Mutations in a helical minibinder against an Aspergillus fumigatus membrane protein

The target is an integral membrane protein from Aspergillus fumigatus, or possibly one domain of it: MSFIPTTLYYASAAIHAVSIPGHVLFGIREVDPAIATIPPSEKHALGKATATTAWDMVNALLAASALLNIQWSRVGVRTLEEKAIIWTTVLAGTFTGWRYFKVRSYAGLGCLWVAPWLTAGAMVYEKLGSAPLSRGHSGHLPIGSVVFHRFRAPSAICVLRWKSKYHTGFASEISGI

The starting binder has 68 residues: GREEEREELLSLFLSQQISFFKKMSKLAEYTKKNGGKPTPKDDKIFKEIMFDNFSFNFALLEELEELD

Predicted structure:
């Protein structure tokens, strides 16, 4: 694993870990008083218990995320499920962090925005920025992969190149008239 | 070959994320100038920026799976 993905995964892990005491303090200062304004009645008891439980369970998710990023800094991202964890975390963190941004609460954006994007960037850099030096069979190509190149659907790289060209401007469309 | 394709994909990803962060930075400045009071227009712009970026990132995920 190269220096850049290792460092990015580790920075994300550190942000998740540091967020645990910050999450506890934010709960004491902001969340617990807000929940306490809800009258203590049977009609609200489930909602209050659910909100408190959800808040406290986030500490376990922060710890799990820190440990996953430490593991990824050592051995990289391997499975489709791990890639899916990273992208769903980025999606959910960005949407929910926008809610905090709208109320001018920026402290939680470290673990909702910064850390998930560091992890995603680390994964992309790991997969795309590394030369495969440990490739043991340079002349051993599966014949199936050669045959399938003609019958595969257009690769996502064609879509990505088209999106990149769309950003480069309105060059005159008439040159062959 | 494959090494040039990987470098191109990395360059496209970085360029896309830089564009995304620039758009998000401008949206944040606009929201602050409105006294920090977000409007329905701000939410619409946010969703458009997010949709563009995640459609790119989803296409990239497909390419990462083909490289594995």
């Amino acid at each position: 694993m190269s220096f850049i993905p290792t460092t990015l995964y580790y920075a994300s892990a550190a942000i998740h870990a540091v967020s645990i005491p910050g999450h506890v303090l934010f709960g004491i200062r902001e969340v617990d008083p807000a929940i306490a304004t809800i009258p203590p009645s049977e009609k609200h008891a489930l909602g209050k218990a659910t909100a408190t439980t959800a808040w406290d369970m986030v500490n376990a998710l922060l710890a799990a995320s820190a440990l996953l990023n430490i593991q990824w800094s050592r051995v990289g991202v391997r499975t489709l499920e791990e890639k899916a964890i990273i992208w769903t975390t980025v999606l959910a963190g960005t949407f929910t962090g926008w809610r905090y941004f709208k109320v001018r609460s920026y402290a939680g954006l470290g673990c909702l925005w910064v850390a998930p994007w560091l992890t995603a960037g680390a994964m992309v850099y790991e997969k795309l920025g590394s030369a495969p030096l440990s490739r043991g069979h340079s002349g051993h190509l599966p014949i199936g992969s050669v045959v399938f190149h003609r019958f595969r659907a257009p690769s996502a790289i064609c879509v990505l190149r088209w999106k990149s060209k769309y950003h480069t401007g309105f060059a005159s469309e008439i040159s062959g008239i | 070959g494959r090494e040039e394709e990987r470098e191109e994909l990395l360059s496209l990803f970085l360029s896309q994320q830089i564009s995304f962060f620039k758009k998000m930075s401008k949206l944040a400045e606009y929201t602050k100038k409105n006294g920090g009071k977000p409007t329905p227009k701000d939410d619409k712009i946010f969703k458009e920026i997010m949709f563009d970026n995640f459609s790119f990132n989803f296409a990239l995920l497909e390419e990462l799976e083909e490289l594995d």

The binder's two helices lie against a largely helical, hydrophobic site that includes the target's Trp87, Phe95, Trp98, Trp117, Leu128 and Leu160, along with basic residues such as Lys83, Lys102 and Lys163. All structures and binding effects here are computed, and only experiments could confirm them. Each mutant is built from the incumbent, the best design so far, and compared with it.

Ser19→Tyr + Phe46→Tyr gives a poorer predicted binder. Ser19, in the first helix, has no stable target contact, while Phe46, in the second, rests against the target's Thr94, Phe95 and Trp98. The mutant cannot be placed reliably, and the pair does not show which mutation is responsible.

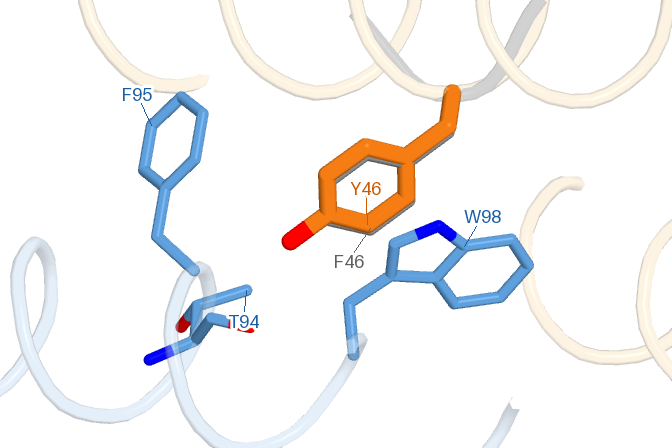
Phe46→Tyr overlaid on the earlier pose near target Thr94, Phe95 and Trp98, with the old side chain gray, the new one orange and target residues blue. In every panel, a dashed line is a polar contact in that particular model; the text follows the consensus of the predictions, so the two can differ.

Arg2→Trp + Lys23→Asn is a poorer predicted binder. In the first helix, Arg2 has no lasting contact and Lys23 only grazes the target's His167. The mutant's placement is uncertain, and such sparse contacts do not explain the loss.

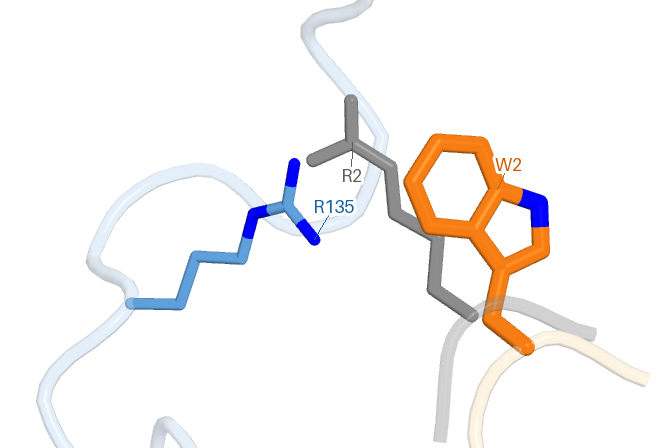
Arg2→Trp overlaid on the earlier pose near target Arg135.

With Phe46→Val + Leu64→Met, the design is a poorer predicted binder and has no dependable pose. Valine cannot span the surface that Phe46 covers, and methionine is more flexible than Leu64, which lies against the target's Lys127 and Leu128. Either change could weaken packing by the second helix.

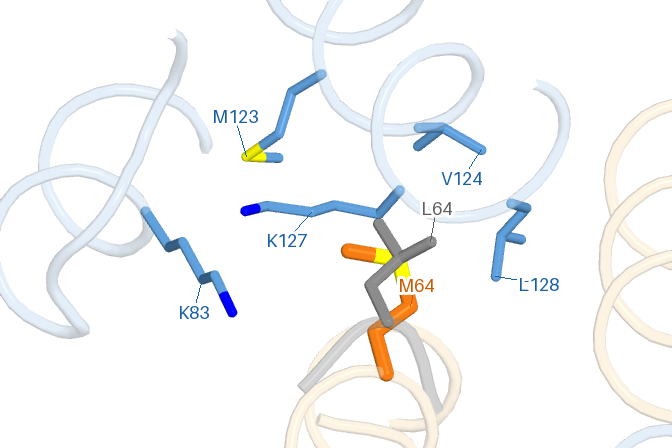
Leu64→Met among target Lys83, Met123, Val124, Lys127 and Leu128.

Glu3→Arg + Gln16→Leu yields a poorer predicted binder. These first-helix residues only brush the target's Pro132 and His167, respectively. No trustworthy pose emerges, and the cause is unclear.

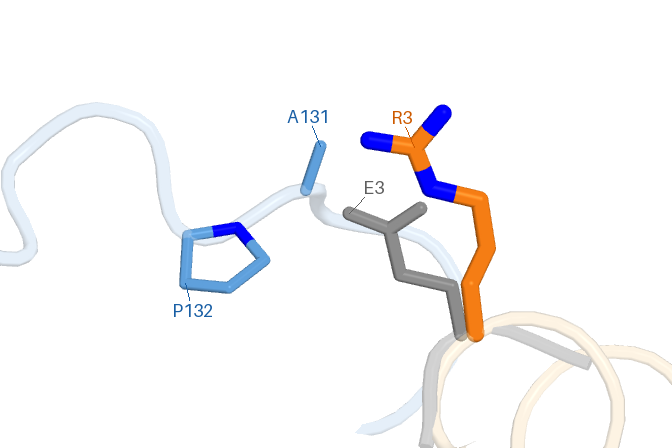
Glu3→Arg overlaid on the earlier pose near target Ala131 and Pro132.

Leu27→Asp makes a poorer predicted binder, with its placement unresolved. Leu27 sits in the first helix against the target's Trp98. A short, charged side chain probably gives up that hydrophobic contact and is costly to shield from water.

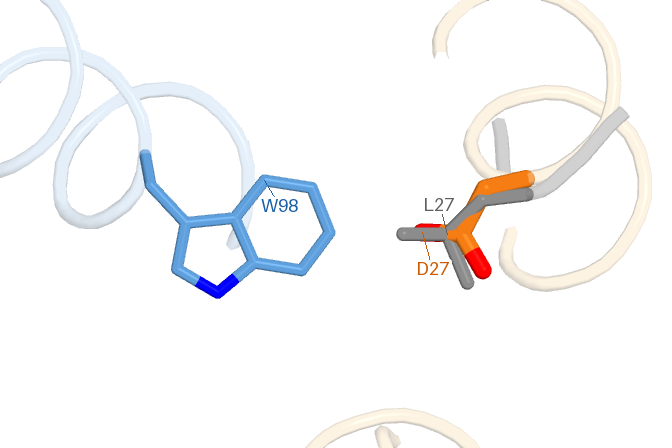
Leu27→Asp overlaid on the earlier pose beside target Trp98.

Phe46→Tyr alone is a poorer predicted binder, again without a reliable pose. The added hydroxyl may be awkward to fit against the target's Thr94, Phe95 and Trp98, and it could account for the first mutant's loss.

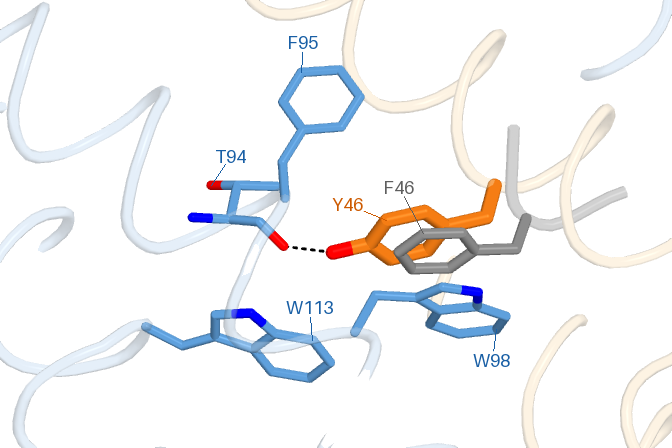
Phe46→Tyr beside target Thr94, Phe95, Trp98 and Trp113.

Glu5→Gln + Asp42→Val produces a poorer predicted binder whose position is uncertain. The mutations remove a negative charge from each helix, but neither original residue holds a target contact, so the interface offers no direct explanation.

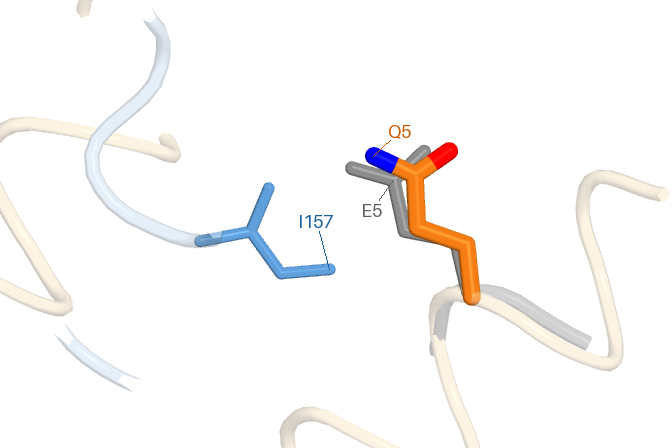
Glu5→Gln overlaid on the earlier pose near target Ile157.

Ser19→Tyr alone leaves predicted binding about the same. The ring reaches the target's His167, which serine does not, and the pose shifts. The new contact brings no clear benefit, and the starting design remains the incumbent.

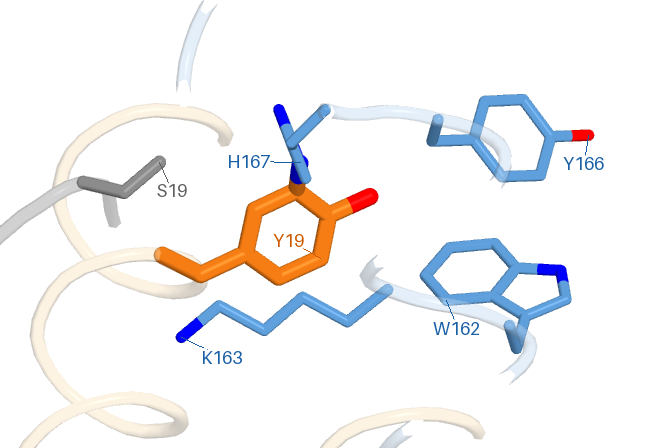
Ser19→Tyr near target Trp162, Lys163, Tyr166 and His167.

Ser19→Tyr + Met50→Ala is a better predicted binder and becomes the incumbent. Tyr19 again meets the target's His167. In the second helix, Met50 covers the target's Thr94 and Phe95, whereas Ala50 touches only Phe95. The binder's Phe54, a turn away, now reaches both, and its Glu3 gains a salt bridge to the target's Arg135. Since Tyr19 alone is neutral, Ala50 makes the difference, at least in its company. The small side chain may let the helix settle more comfortably.

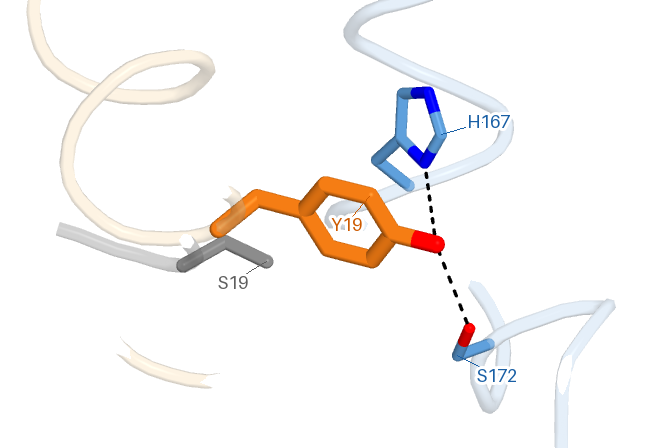
Ser19→Tyr near target His167 and Ser172.

Pro38→Val + Asn57→Val gives a better predicted binder, and both mutations carry forward. In the loop between the helices, Pro38 touches only the target's Lys102, while Val38 also reaches Trp98 and Phe101. In the second helix, Val57 replaces a polar amide with a nonpolar group against the target's Trp87. As the pose shifts, the binder's Thr31 meets the target's Phe101 and the backbone of its Gly35 hydrogen-bonds to Arg104. The Glu3 salt bridge is lost, as is packing against the target's Leu80 and Lys83. Both valines plausibly suit their aromatic neighbors, but their contributions cannot be separated.

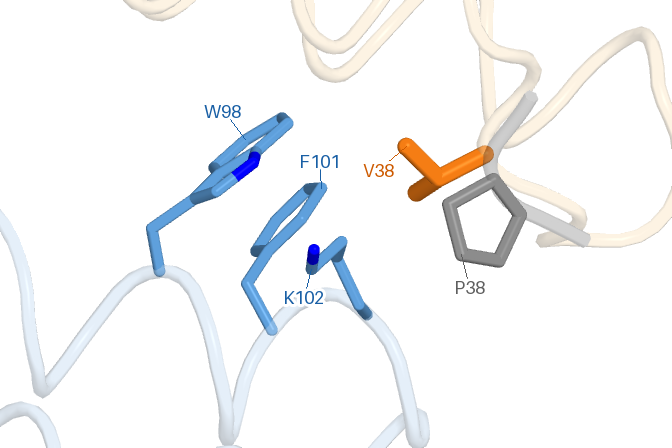
Pro38→Val near target Trp98, Phe101 and Lys102, with the old binder overlaid on the new pose.

Val57→Leu is a better predicted binder and takes over as incumbent. Leu57 keeps the packing against the target's Trp87 and adds a hydrogen bond to it through the binder's backbone. In the shifted pose, the binder's Leu61 and Glu65 regain the target's Lys83 and Leu80, respectively, and its Asp68 forms a salt bridge with Lys83. Ala28 loses the target's Phe101, and Phe54 loses Val90 and Thr94. Leucine reaches farther than valine and suits a helix better, which may help seat this end of the binder.

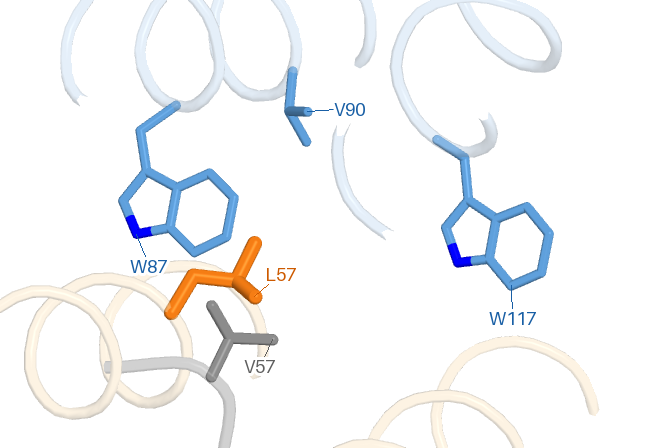
Val57→Leu beside target Trp87, Val90 and Trp117.

Leu10→Phe + Phe13→Tyr makes a much poorer predicted binder. In the first helix, position 10 keeps the target's Tyr125 but trades Leu128 for Leu8 and Gly121. Position 13 loses Val124, lying instead against Trp117 and Gly121 and hydrogen-bonding to their backbones. The binder's Phe20 and Phe21 gain the target's Trp113, but Thr31 and Val38 leave Phe101, and Ala50 leaves Phe95. The larger side chains may push the binder out of register, though neither is tested alone.

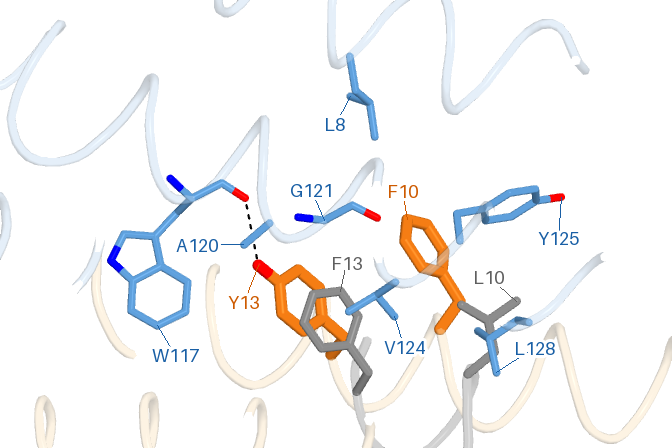
Leu10→Phe + Phe13→Tyr among target Leu8, Trp117, Ala120, Gly121, Val124, Tyr125 and Leu128.

With Asn53→Val, the design is a much poorer predicted binder. Asn53, in the second helix, has no persistent target contact, whereas valine meets the target's Trp117. The pose moves, bringing the binder's Phe54 onto Val90, Thr94 and Phe95 while its Thr31 and Val38 lose Phe101. The added hydrophobic contact may come at the expense of the fit near the loop.

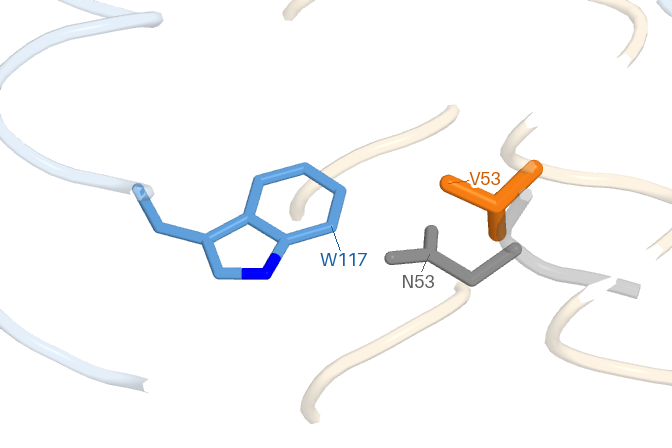
Asn53→Val beside target Trp117.

Phe46→Tyr, made on the current incumbent, is a much poorer predicted binder. Phenylalanine's packing against the target's Thr94, Phe95 and Trp98 gives way to an uncertain pose, so the accumulated mutations do not make the hydroxyl acceptable.

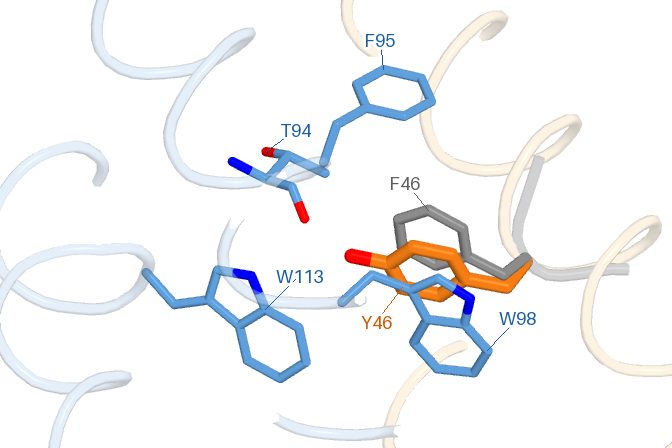
Phe46→Tyr overlaid on the earlier pose near target Thr94, Phe95, Trp98 and Trp113.

Tyr30→Phe + Phe46→Tyr yields a much poorer predicted binder. Position 30, in the first helix, stays out of regular contact with the target. Tyr46 hydrogen-bonds to the backbone of the target's Thr94 and reaches Trp113, but loses Phe95. In the shifted pose the binder's Phe58 gains Trp87, while Val38 leaves Phe101 and Leu57 loses its hydrogen bond. Even with a partner, the hydroxyl seems to demand a less favorable fit.

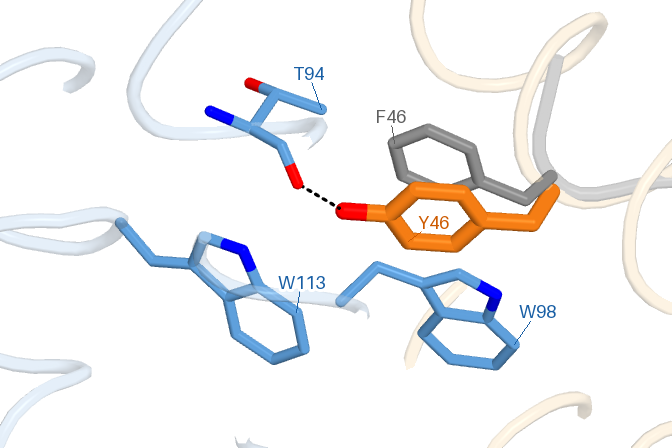
Phe46→Tyr near target Thr94, Trp98 and Trp113, with the old binder overlaid on the new pose.

Phe56→Val is a much poorer predicted binder. Both side chains touch the target's Leu160 and Lys163 from the second helix, and the shifted pose even restores the contacts that Ala28 and Phe54 lost with Leu57. The contacts alone do not explain the drop, but valine probably covers less surface and supports the helix less well.

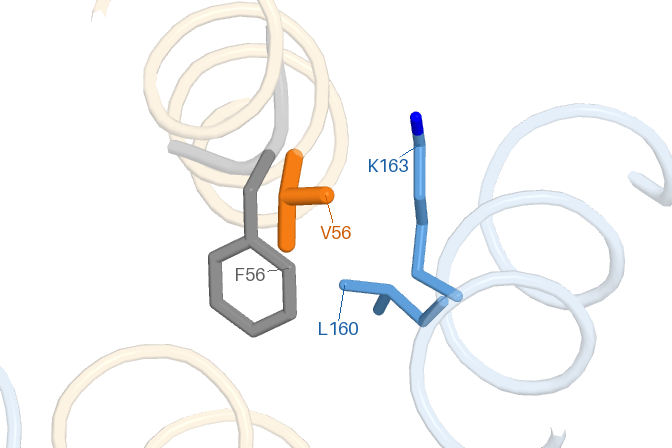
Phe56→Val beside target Leu160 and Lys163.

The best design carries Ser19→Tyr + Pro38→Val + Met50→Ala + Asn57→Leu. It is a much better predicted binder than the start, with a confidently modelled interface: GREEEREELLSLFLSQQIYFFKKMSKLAEYTKKNGGKVTPKDDKIFKEIAFDNFSFLFALLEELEELD

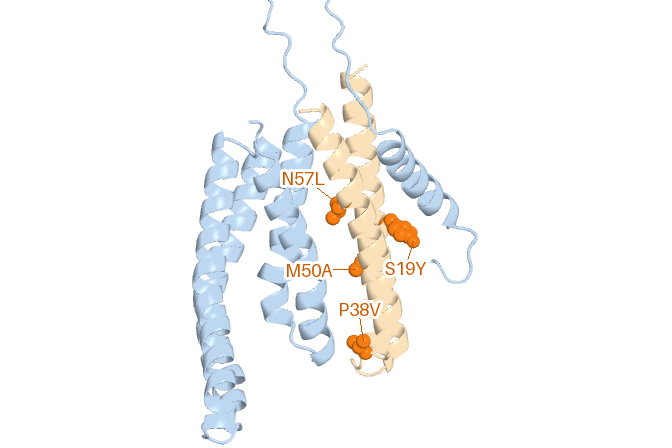
The final complex, with the target pale blue, the binder pale orange and the side chains changed from the start as orange spheres.

The predictions favor nonpolar side chains of the right size against this target's aromatic surface. On the binder, that means phenylalanine at 46 against Thr94, Phe95 and Trp98, leucine at 27 against Trp98, and leucine at 57 against Trp87. They also favor phenylalanine at 56 over Leu160 and Lys163, and a small alanine at 50 beside Phe95. Val38 near Phe101 and the original Leu10 and Phe13 are worth keeping, though the evidence comes from paired mutations, and Tyr19 is neutral by itself. The binder's Asp43, Asp52 and Asp68 form modelled salt bridges to the target's Lys102, Lys163 and Lys83, respectively, but are not tested by mutation.

The predictions disfavor tyrosine at 46, aspartate at 27, valine at 53 or 56, and enlarging 10 and 13 together. A new contact is not enough to justify a mutation, since several much poorer predicted binders gain one while the binder's loop loses its hold on the target's Phe101.